# Editing an antibody Fv against a Bdellovibrionales cold shock domain protein

Target, a cold shock domain-containing protein from a Bdellovibrionales bacterium: MALGRVKCFYSQQGYGFIEQNDGRPVYFHYTAWSEGGIPDRSIEGVDVDFDLLETSRGPEATNIRPLGRSGP

Starting Fv: VH: QVQLQQPGAELVRPGASVKLSCKASGYTSDEYQINWFKQRPDQGLEWIGRILPYIGDTHYNQKFKDKAILTVDRSSSTAYMQLSSLTSEDSAVYYCTRGGDDDVDPGVLAYWGQGTSVTVSS VL: DVVMTQTPLSLPVSLGDQASISCRSSQTHLNSNGKTYVHWYLQKPGQSPKLLIYKDSNRASGVPDRFSGSGSGTDFTLKISRVEAEDLGVYFCSQETFTSNTFGGGTKLEIK

In silico complex, binder last:
């Protein structure tokens, strides 16, 4: 379980990057976003937690959850 | 200090190919899309395509899909555009660009290379 | 496809004049959030374009406050309150889309 903030989201392609406190960018595909549907640029700057996966290309985020959201 | 360095000029013969470079510095180059534009003196800016260095994902303007190939070398932080089967219509200045940070948005073209002037002549 | 139409194509001015450049988009709802973002660039002679105004009205870092952007719907305007020699060049508006970045044809600001 890792913490970060969505740095950018390329809504046309459906991918983006999360920045952790060390400045290292973590790639994600929109399907890793825990909410349904395809997110838009409004997710930029949202604080998140996520599972970090190291790949041959670099770090990738899965199971991304926005922080501070109220449940039903 | 984000910088995109492009060579100033290329003189090429009709029918040849040329590979234009765009060397990035001042940031981690993998997470930002690099866009390429063509500008002729009597015309505006035409979008050629973009590439995300982290995964190599490319998208092209259909006008250029048989003309341009975008690649990247992540180890050297350099994006490339190869133009093939050159004609006089390909004589232009070619720019690489990067999107903005933070509130500016990655879709806003905040950083531009100085451009490479390609001249196609015998 | 989005078309960005700029007027005028050429704008001759005297130094110290006000200048106003218009940009019209063929469409208004191009992003998934329903908002239209228009950006303005200046290309000085012999230089690459430089960002002036992003997201309709925000000045980029280092851009003087004599530049202002405004607009809504399909109609957008860049204003220069007092033209200086360093402001001469070609001004472009642009709108990003799902598939591309579309630029207007440009407006040349020049001394009359």
């Amino acid at each position: 379980m890792a913490l970060g903030r969505v740095k950018c989201f390329y809504s046309q392609q459906g991918y983006g990057f999360i920045e952790q406190n060390d400045g290292r960018p973590v790639y994600f595909h929109y399907t890793a976003w825990s909410e349904g549907g395809i997110p838009d640029r409004s997710i930029e700057g949202v604080d998140v937690d996520f599972d970090l996966l190291e790949t041959s290309r670099g770090p990738e985020a899965t199971n991304i959850r926005p922080l501070g959201r109220s449940g039903p | 200090q984000v910088q995109l360095q492009q060579p100033g000029a290329e003189l090429v013969r009709p029918g040849a190919s040329v590979k234009l470079s765009c060397k990035a510095s001042g940031y981690t180059s993998d997470e930002y899309q690099i866009n390429w534009f063509k500008q002729r003196p009597d015309q505006g800016l035409e979008w050629i395509g973009r590439i995300l260095p982290y995964i190599g994902d490319t998208h092209y303007n259909q006008k250029f899909k048989d003309k341009a190939i975008l690649t990247v070398d992540r180890s050297s932080s350099t994006a490339y555009m190869q133009l093939s089967s050159l004609t006089s219509e390909d004589s232009a200045v070619y720019y690489c660009t990067r999107g903005g940070d933070d509130d500016v948005d990655p879709g806003v073209l905040a950083y531009w290379g100085q451009g490479t002037s390609v001249t196609v002549s015998s | 496809d989005v078309v960005m139409t700029q007027t005028p194509l050429s704008l001759p001015v005297s130094l110290g004049d006000q200048a106003s450049i218009s940009c019209r988009s063929s469409q208004t709802h191009l992003n998934s959030n329903g908002k239209t973002y228009v950006h303005w660039y200046l290309q000085k002679p012999g230089q690459s374009p430089k960002l002036l105004i992003y997201k309709d009205s925000n000045r980029a870092s280092g851009v003087p406050d004599r530049f202002s952007g405004s607009g809504s719907g399909t109609d957008f305007t860049l204003k220069i309150s007092r033209v200086e020699a360093e402001d001469l060049g070609v001004y472009f508006c642009s709108q990003e889309t799902f598939t591309s970045n579309t630029f207007g044809g440009g407006t040349k600001l020049e001394i009359k």

The site is a strand surface bearing the target's aromatic Y10, Y15, F17 and Y27, along with K7, P25, G58 and P59. Loop residues Q12, Q13 and R57 and helical R41 complete it. Heavy CDR-H1 and CDR-H2 cover the aromatics, while CDR-H3 and the light chain reach R41.

All structures are computed, and each effect on binding is a judgment drawn from a modelled interface, not a measurement. Numbering runs sequentially along each chain, without an antibody scheme. Each mutant is compared with the template, the best design so far.

## Heavy Y54→W

This mutant is a poorer predicted binder. Heavy Y54, in CDR-H2, lies against target F17, Y27, R57 and G58 and hydrogen-bonds to the backbone of G58 and P59. Tryptophan is bulkier and lacks the hydroxyl, which may matter in this setting, but the mutant cannot be placed reliably enough to tell.

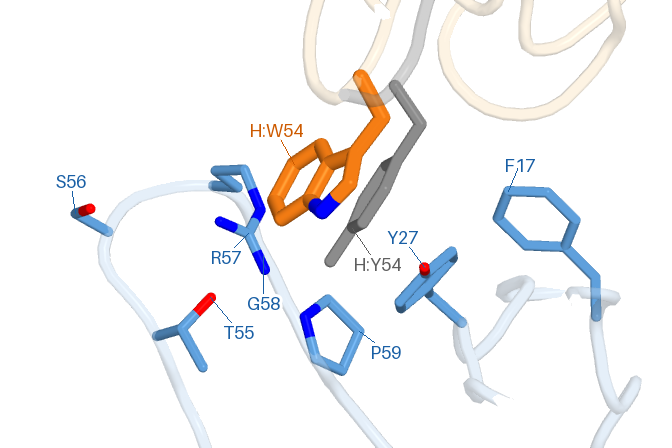
Heavy Y54→W overlaid on the template's pose near target F17, Y27 and R57, with the old side chain gray, the new one orange and target residues blue. Each close-up shows one of several predicted models, with close polar atoms joined by dashes; only those that persist from model to model count as bonds in the text.

## Heavy T28→L / light S32→H

Predicted binding weakens. Heavy T28 has no lasting contact with the target, and light S32 only grazes target D40. The mutant's position is uncertain, and such marginal contacts do not explain the loss.

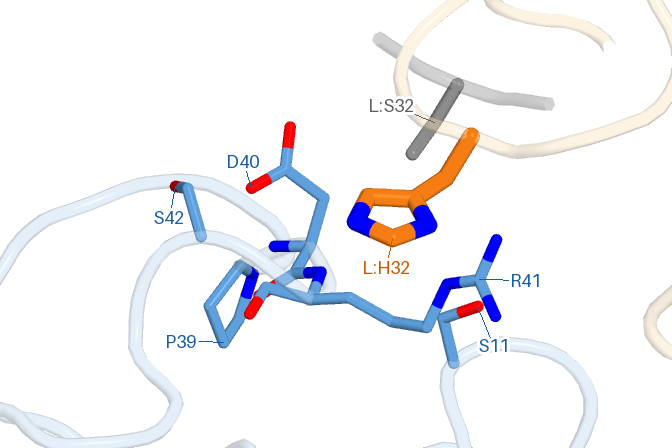
Light S32→H overlaid on the template's pose near target D40 and R41.

## Light Y37→K

The result is a poorer predicted binder. Light Y37, in CDR-L1, rests against target R41. An aromatic ring is a good partner for arginine, whereas lysine would probably repel it. No dependable pose emerges to confirm this.

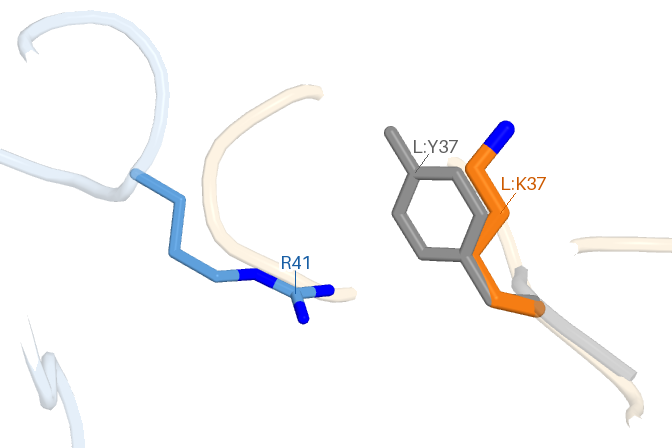
Light Y37→K overlaid on the template's pose beside target R41.

## Heavy Q33→F / light F98→P

Predicted binding is about unchanged, and the template stays. Heavy Q33, in CDR-H1, contacts target Y10 and hydrogen-bonds to Y10, Q13 and Y15. Phenylalanine gives up those bonds and lies against Y10 and Q13, so nonpolar contact may compensate. Light P98 touches target Q12, as F98 does.

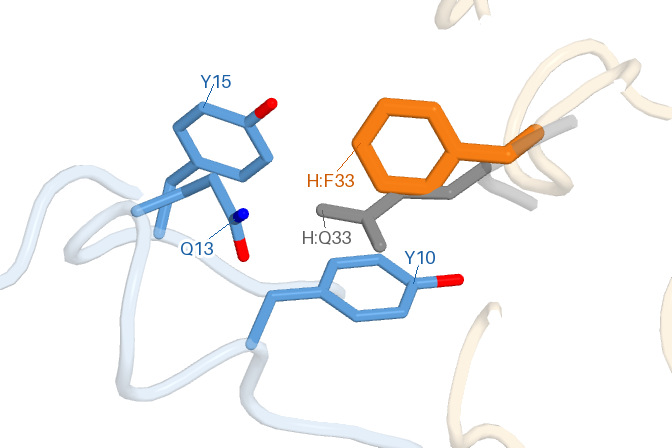
Heavy Q33→F among target Y10, Q13 and Y15.

## Heavy R50→Y / heavy I55→L

This pair is neither a better nor a poorer predicted binder. Heavy position 50 skims target Q12 and Q13 with either side chain. Heavy L55 keeps the isoleucine's contacts with target Y15 and R57 but loses Y27. Nearby, heavy L52 trades target F17 for Y10 and Q13, and heavy Y54 loses its hydrogen bond to P59 while gaining one to R57. The exchanges seem to cancel.

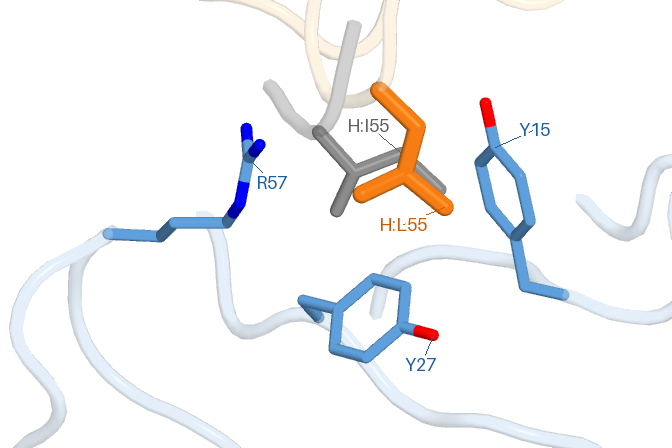
Heavy I55→L beside target Y15, Y27 and R57.

## Heavy D105→G

The mutant binds more poorly in the prediction. Heavy D105, in CDR-H3, forms a salt bridge with target R41, though it also sits near the like-charged E44. Glycine removes the charge and may loosen the loop. Either could contribute, but the modelled pose is unreliable.

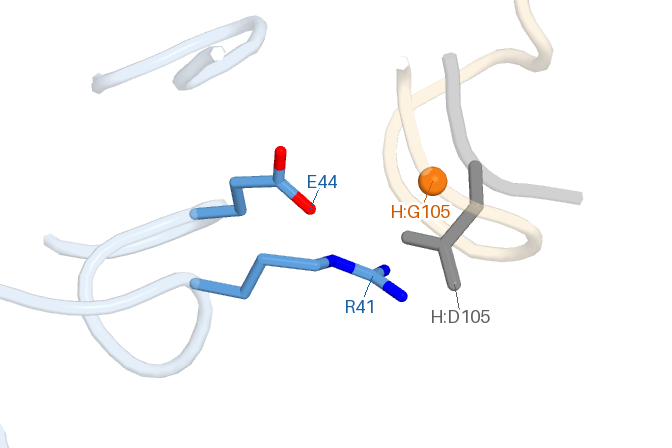
Heavy D105→G near target R41 and E44.

## Light Y37→H / light E96→K

These edits make a far poorer predicted binder, with no trustworthy pose. In the template, light Y37 lies against target R41 and light E96, in CDR-L3, forms a salt bridge with it. Turning that attraction into repulsion is a plausible cause, though the smaller ring at 37 may share the blame.

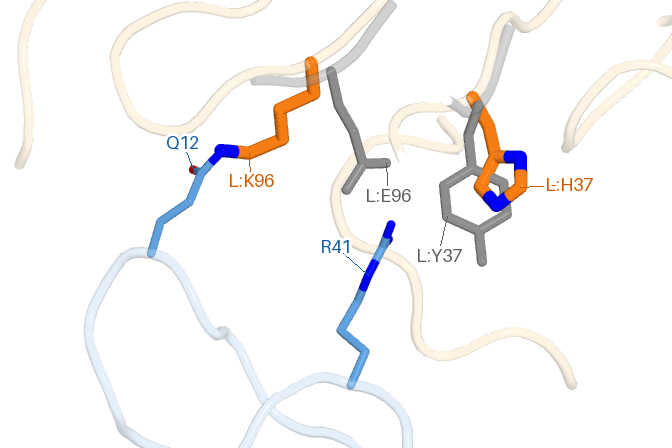
Light Y37→H and E96→K overlaid on the template's pose near target Q12 and R41.

## Heavy D57→N / heavy D105→E

Predicted binding falls. Heavy D57 touches and hydrogen-bonds to target Y15, and heavy D105 pairs with target R41. Asparagine removes the charge at 57, while glutamate lengthens the acid at 105. Charge or reach may matter, but the mutant's placement is too doubtful to decide.

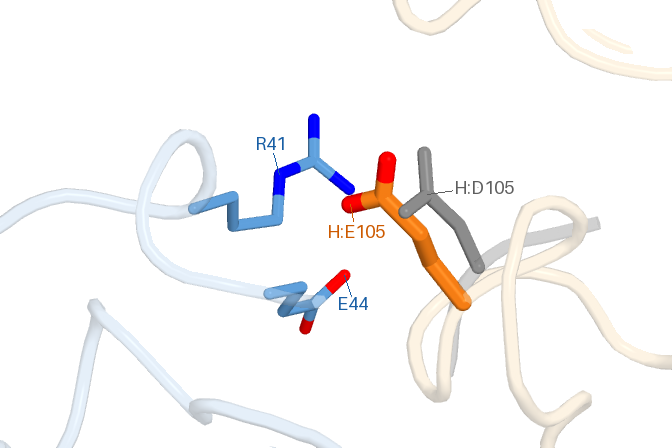
Heavy D105→E overlaid on the template's pose near target R41 and E44.

## Heavy D30→T / heavy Y54→L

Here the prediction is of a poorer binder. Heavy D30 only brushes target F17, while heavy Y54 spreads across F17, Y27, R57 and G58. Leucine offers neither a flat ring nor a hydroxyl, making it the likelier cause, although the edits are not separated and the pose is unresolved.

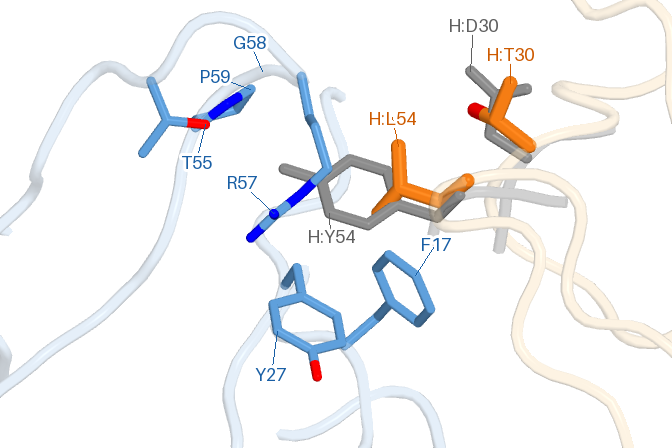
Heavy D30→T and Y54→L overlaid on the template's pose near target F17, Y27 and R57.

## Heavy Q33→I / heavy L52→V

A poorer predicted binder results, without a convincing pose. Isoleucine cannot make heavy Q33's side-chain hydrogen bonds and has no ring to offer instead. Valine may be too short to reach target Y15 and F17 as heavy L52 does.

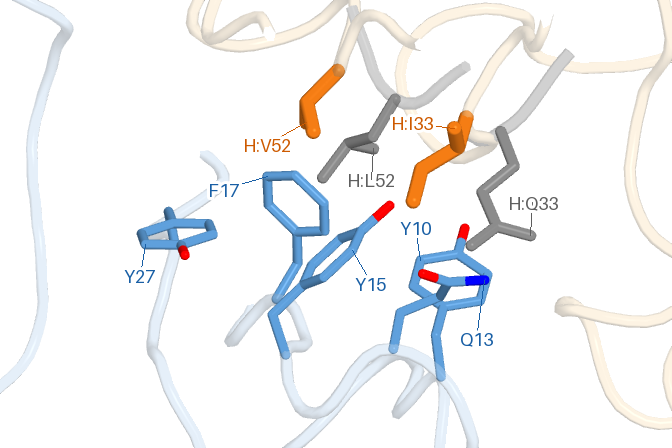
Heavy Q33→I and L52→V near target Y10, Q13, Y15 and F17.

## Heavy Q33→L / heavy D57→E

This mutant is also predicted to bind less well. Heavy Q33 and D57 each hydrogen-bond to target Y15. Leucine drops the polar group, and the longer glutamate may overshoot. Disturbing Y15 from both sides could explain the result, but the modelled arrangement is uncertain.

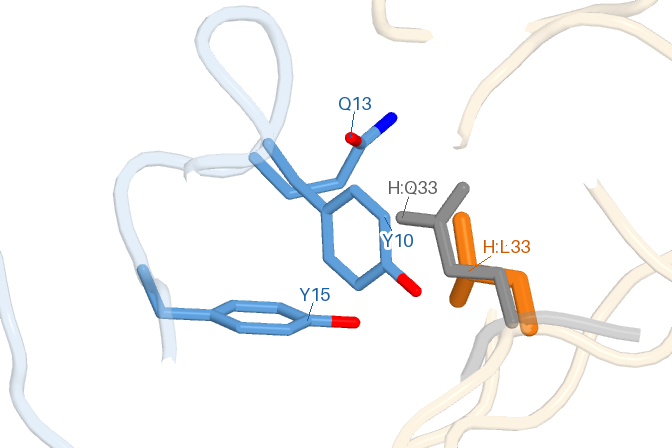
Heavy Q33→L near target Y10, Q13 and Y15.

## Light S32→I / light F98→T

The mutant is a better predicted binder and becomes the template, carrying both edits forward. Light S32 grazes target D40, whereas I32 has no persistent contact. Light F98 lies against target Q12, which T98 only brushes. These reduced contacts do not explain the gain, and neither edit can be credited alone.

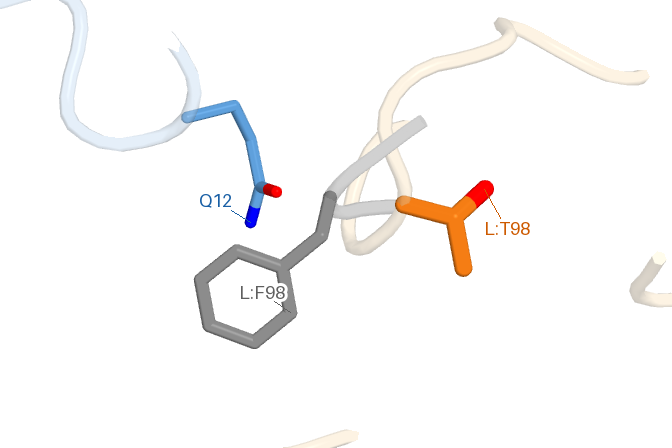
Light F98→T beside target Q12.

## Heavy E31→I / heavy Q33→F

This is a far better predicted binder, and both edits enter the template. Heavy I31, in CDR-H1, loses the glutamate's salt bridge to target K7 but keeps the backbone hydrogen bond to Y10 and the contacts with F17 and P25. Heavy F33 lies against target Y10 and Q13 without the glutamine's hydrogen bonds. Elsewhere, heavy Y32 and Y54 lose hydrogen bonds to target K7 and G58, respectively, and heavy P106 leaves C8.

Nonpolar side chains probably suit this aromatic surface because polar groups must shed water to sit there. Q33→F was neutral alongside light F98→P, but the partner edit and template differ, so the credit stays with the pair.

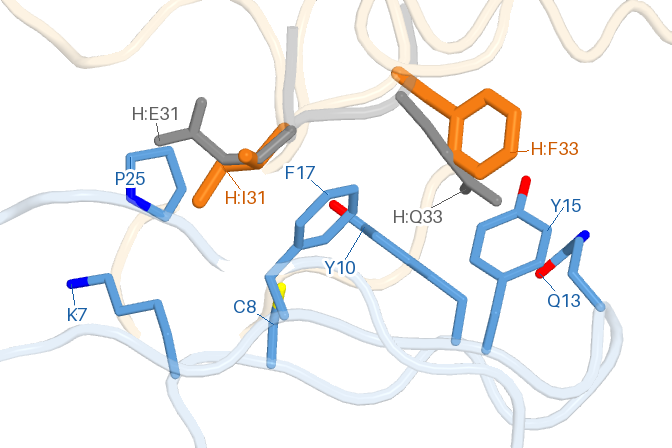
Heavy E31→I and Q33→F near target K7, Y10, Q13, F17 and P25.

## Heavy F33→D / heavy P106→T

Predicted binding drops sharply. Heavy D33 hydrogen-bonds to target Y15 but gives up the ring's contacts with Y10 and Q13. Heavy T106, in CDR-H3, still touches target Y10. Heavy I55 loses its contact with Y15 and heavy D57 its hydrogen bond there, while heavy Y54 shifts from target G58 toward P25. Placing a charge among aromatics is likely costly, and losing proline's rigidity may add to it.

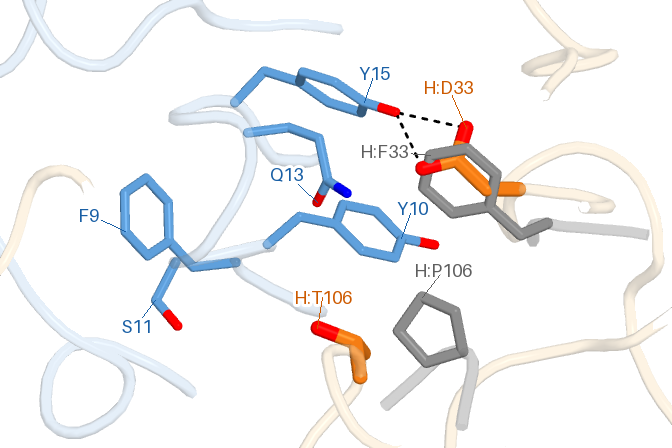
Heavy F33→D and P106→T near target Y10, Q13 and Y15.

## Heavy Y54→W

On the current template, this edit gives a better predicted binder and is kept. Heavy W54 retains the tyrosine's contacts with target F17, Y27, R57 and G58. It loses the hydrogen bond to P59, but its broader ring now lies against P25 and P59.

The same edit was unfavorable in the starting design. The tyrosine's bond to G58 has since gone, so there may be less to lose, or the intervening edits may seat the larger ring better.

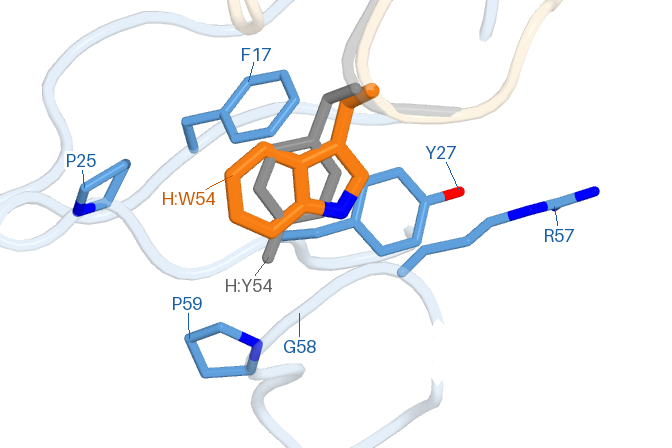
Heavy Y54→W among target F17, P25, Y27, R57, G58 and P59.

## Heavy Y32→H / heavy V104→I

The mutant is a poorer predicted binder. Heavy Y32 lightly touches target K7 and Y10, and H32 keeps only the slight contact with Y10. Heavy V104 grazes target R41, while I104 settles against C8 and Y10. The added contact brings no net benefit, and the cause of the loss is unclear.

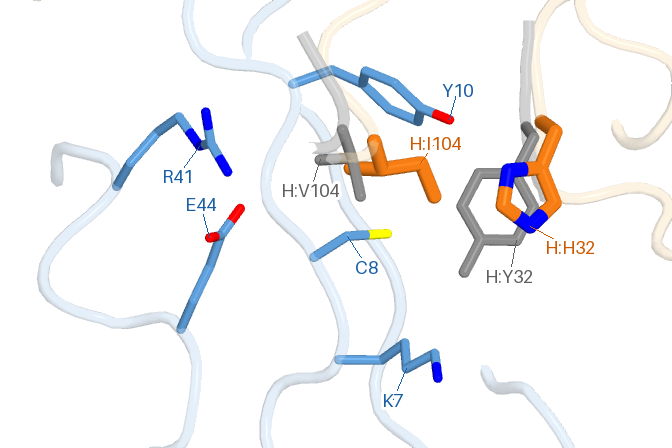
Heavy Y32→H and V104→I near target K7, C8, Y10 and R41.

## The final design

The best design carries heavy E31→I / Q33→F / Y54→W and light S32→I / F98→T. It is a far better predicted binder than the start, with a confidently modelled interface.

Final Fv: VH: QVQLQQPGAELVRPGASVKLSCKASGYTSDIYFINWFKQRPDQGLEWIGRILPWIGDTHYNQKFKDKAILTVDRSSSTAYMQLSSLTSEDSAVYYCTRGGDDDVDPGVLAYWGQGTSVTVSS VL: DVVMTQTPLSLPVSLGDQASISCRSSQTHLNINGKTYVHWYLQKPGQSPKLLIYKDSNRASGVPDRFSGSGSGTDFTLKISRVEAEDLGVYFCSQETTTSNTFGGGTKLEIK

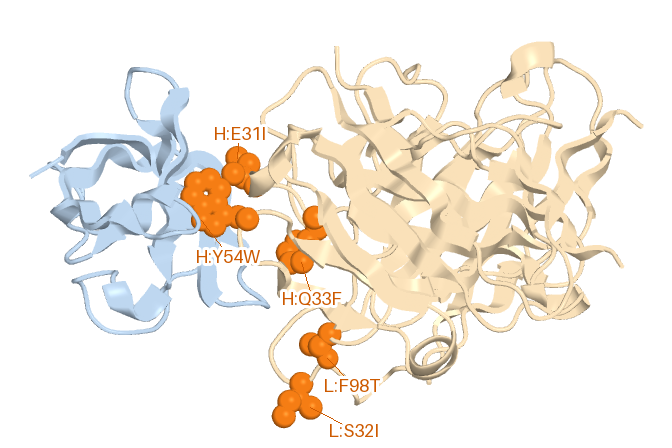
The final complex, with the target pale blue, the binder pale orange and side chains that differ from the start shown as orange spheres.

## What this target wants

The predictions favor nonpolar coverage of the target's aromatic face by CDR-H1 and CDR-H2. Heavy I31 covers target F17 and P25, heavy F33 meets Y10 and Q13, and heavy W54 spans F17, P25, Y27 and residues 57 to 59. Tryptophan is favored only with the other retained edits in place. Heavy L52, I55 and P106 add nonpolar contact around these residues.

The remaining polar anchors are hydrogen bonds from heavy I31 to target Y10 through the backbone, heavy D57 to Y15, and heavy framework R74 to the R57 backbone. The salt bridge to target K7 appears dispensable, and small light T98 suffices beside Q12.

The predictions disfavor lysine at light 37 or 96, facing target R41, and glycine at heavy 105. That evidence comes from the starting design: the final interface shows no salt bridge to R41 and tolerates light K55 nearby. They also disfavor mutants with aspartate or aliphatic residues at heavy 33, valine at heavy 52, leucine at heavy 54, or replacements for heavy D57. Those edits, like lysine at light 96, were tested only in pairs.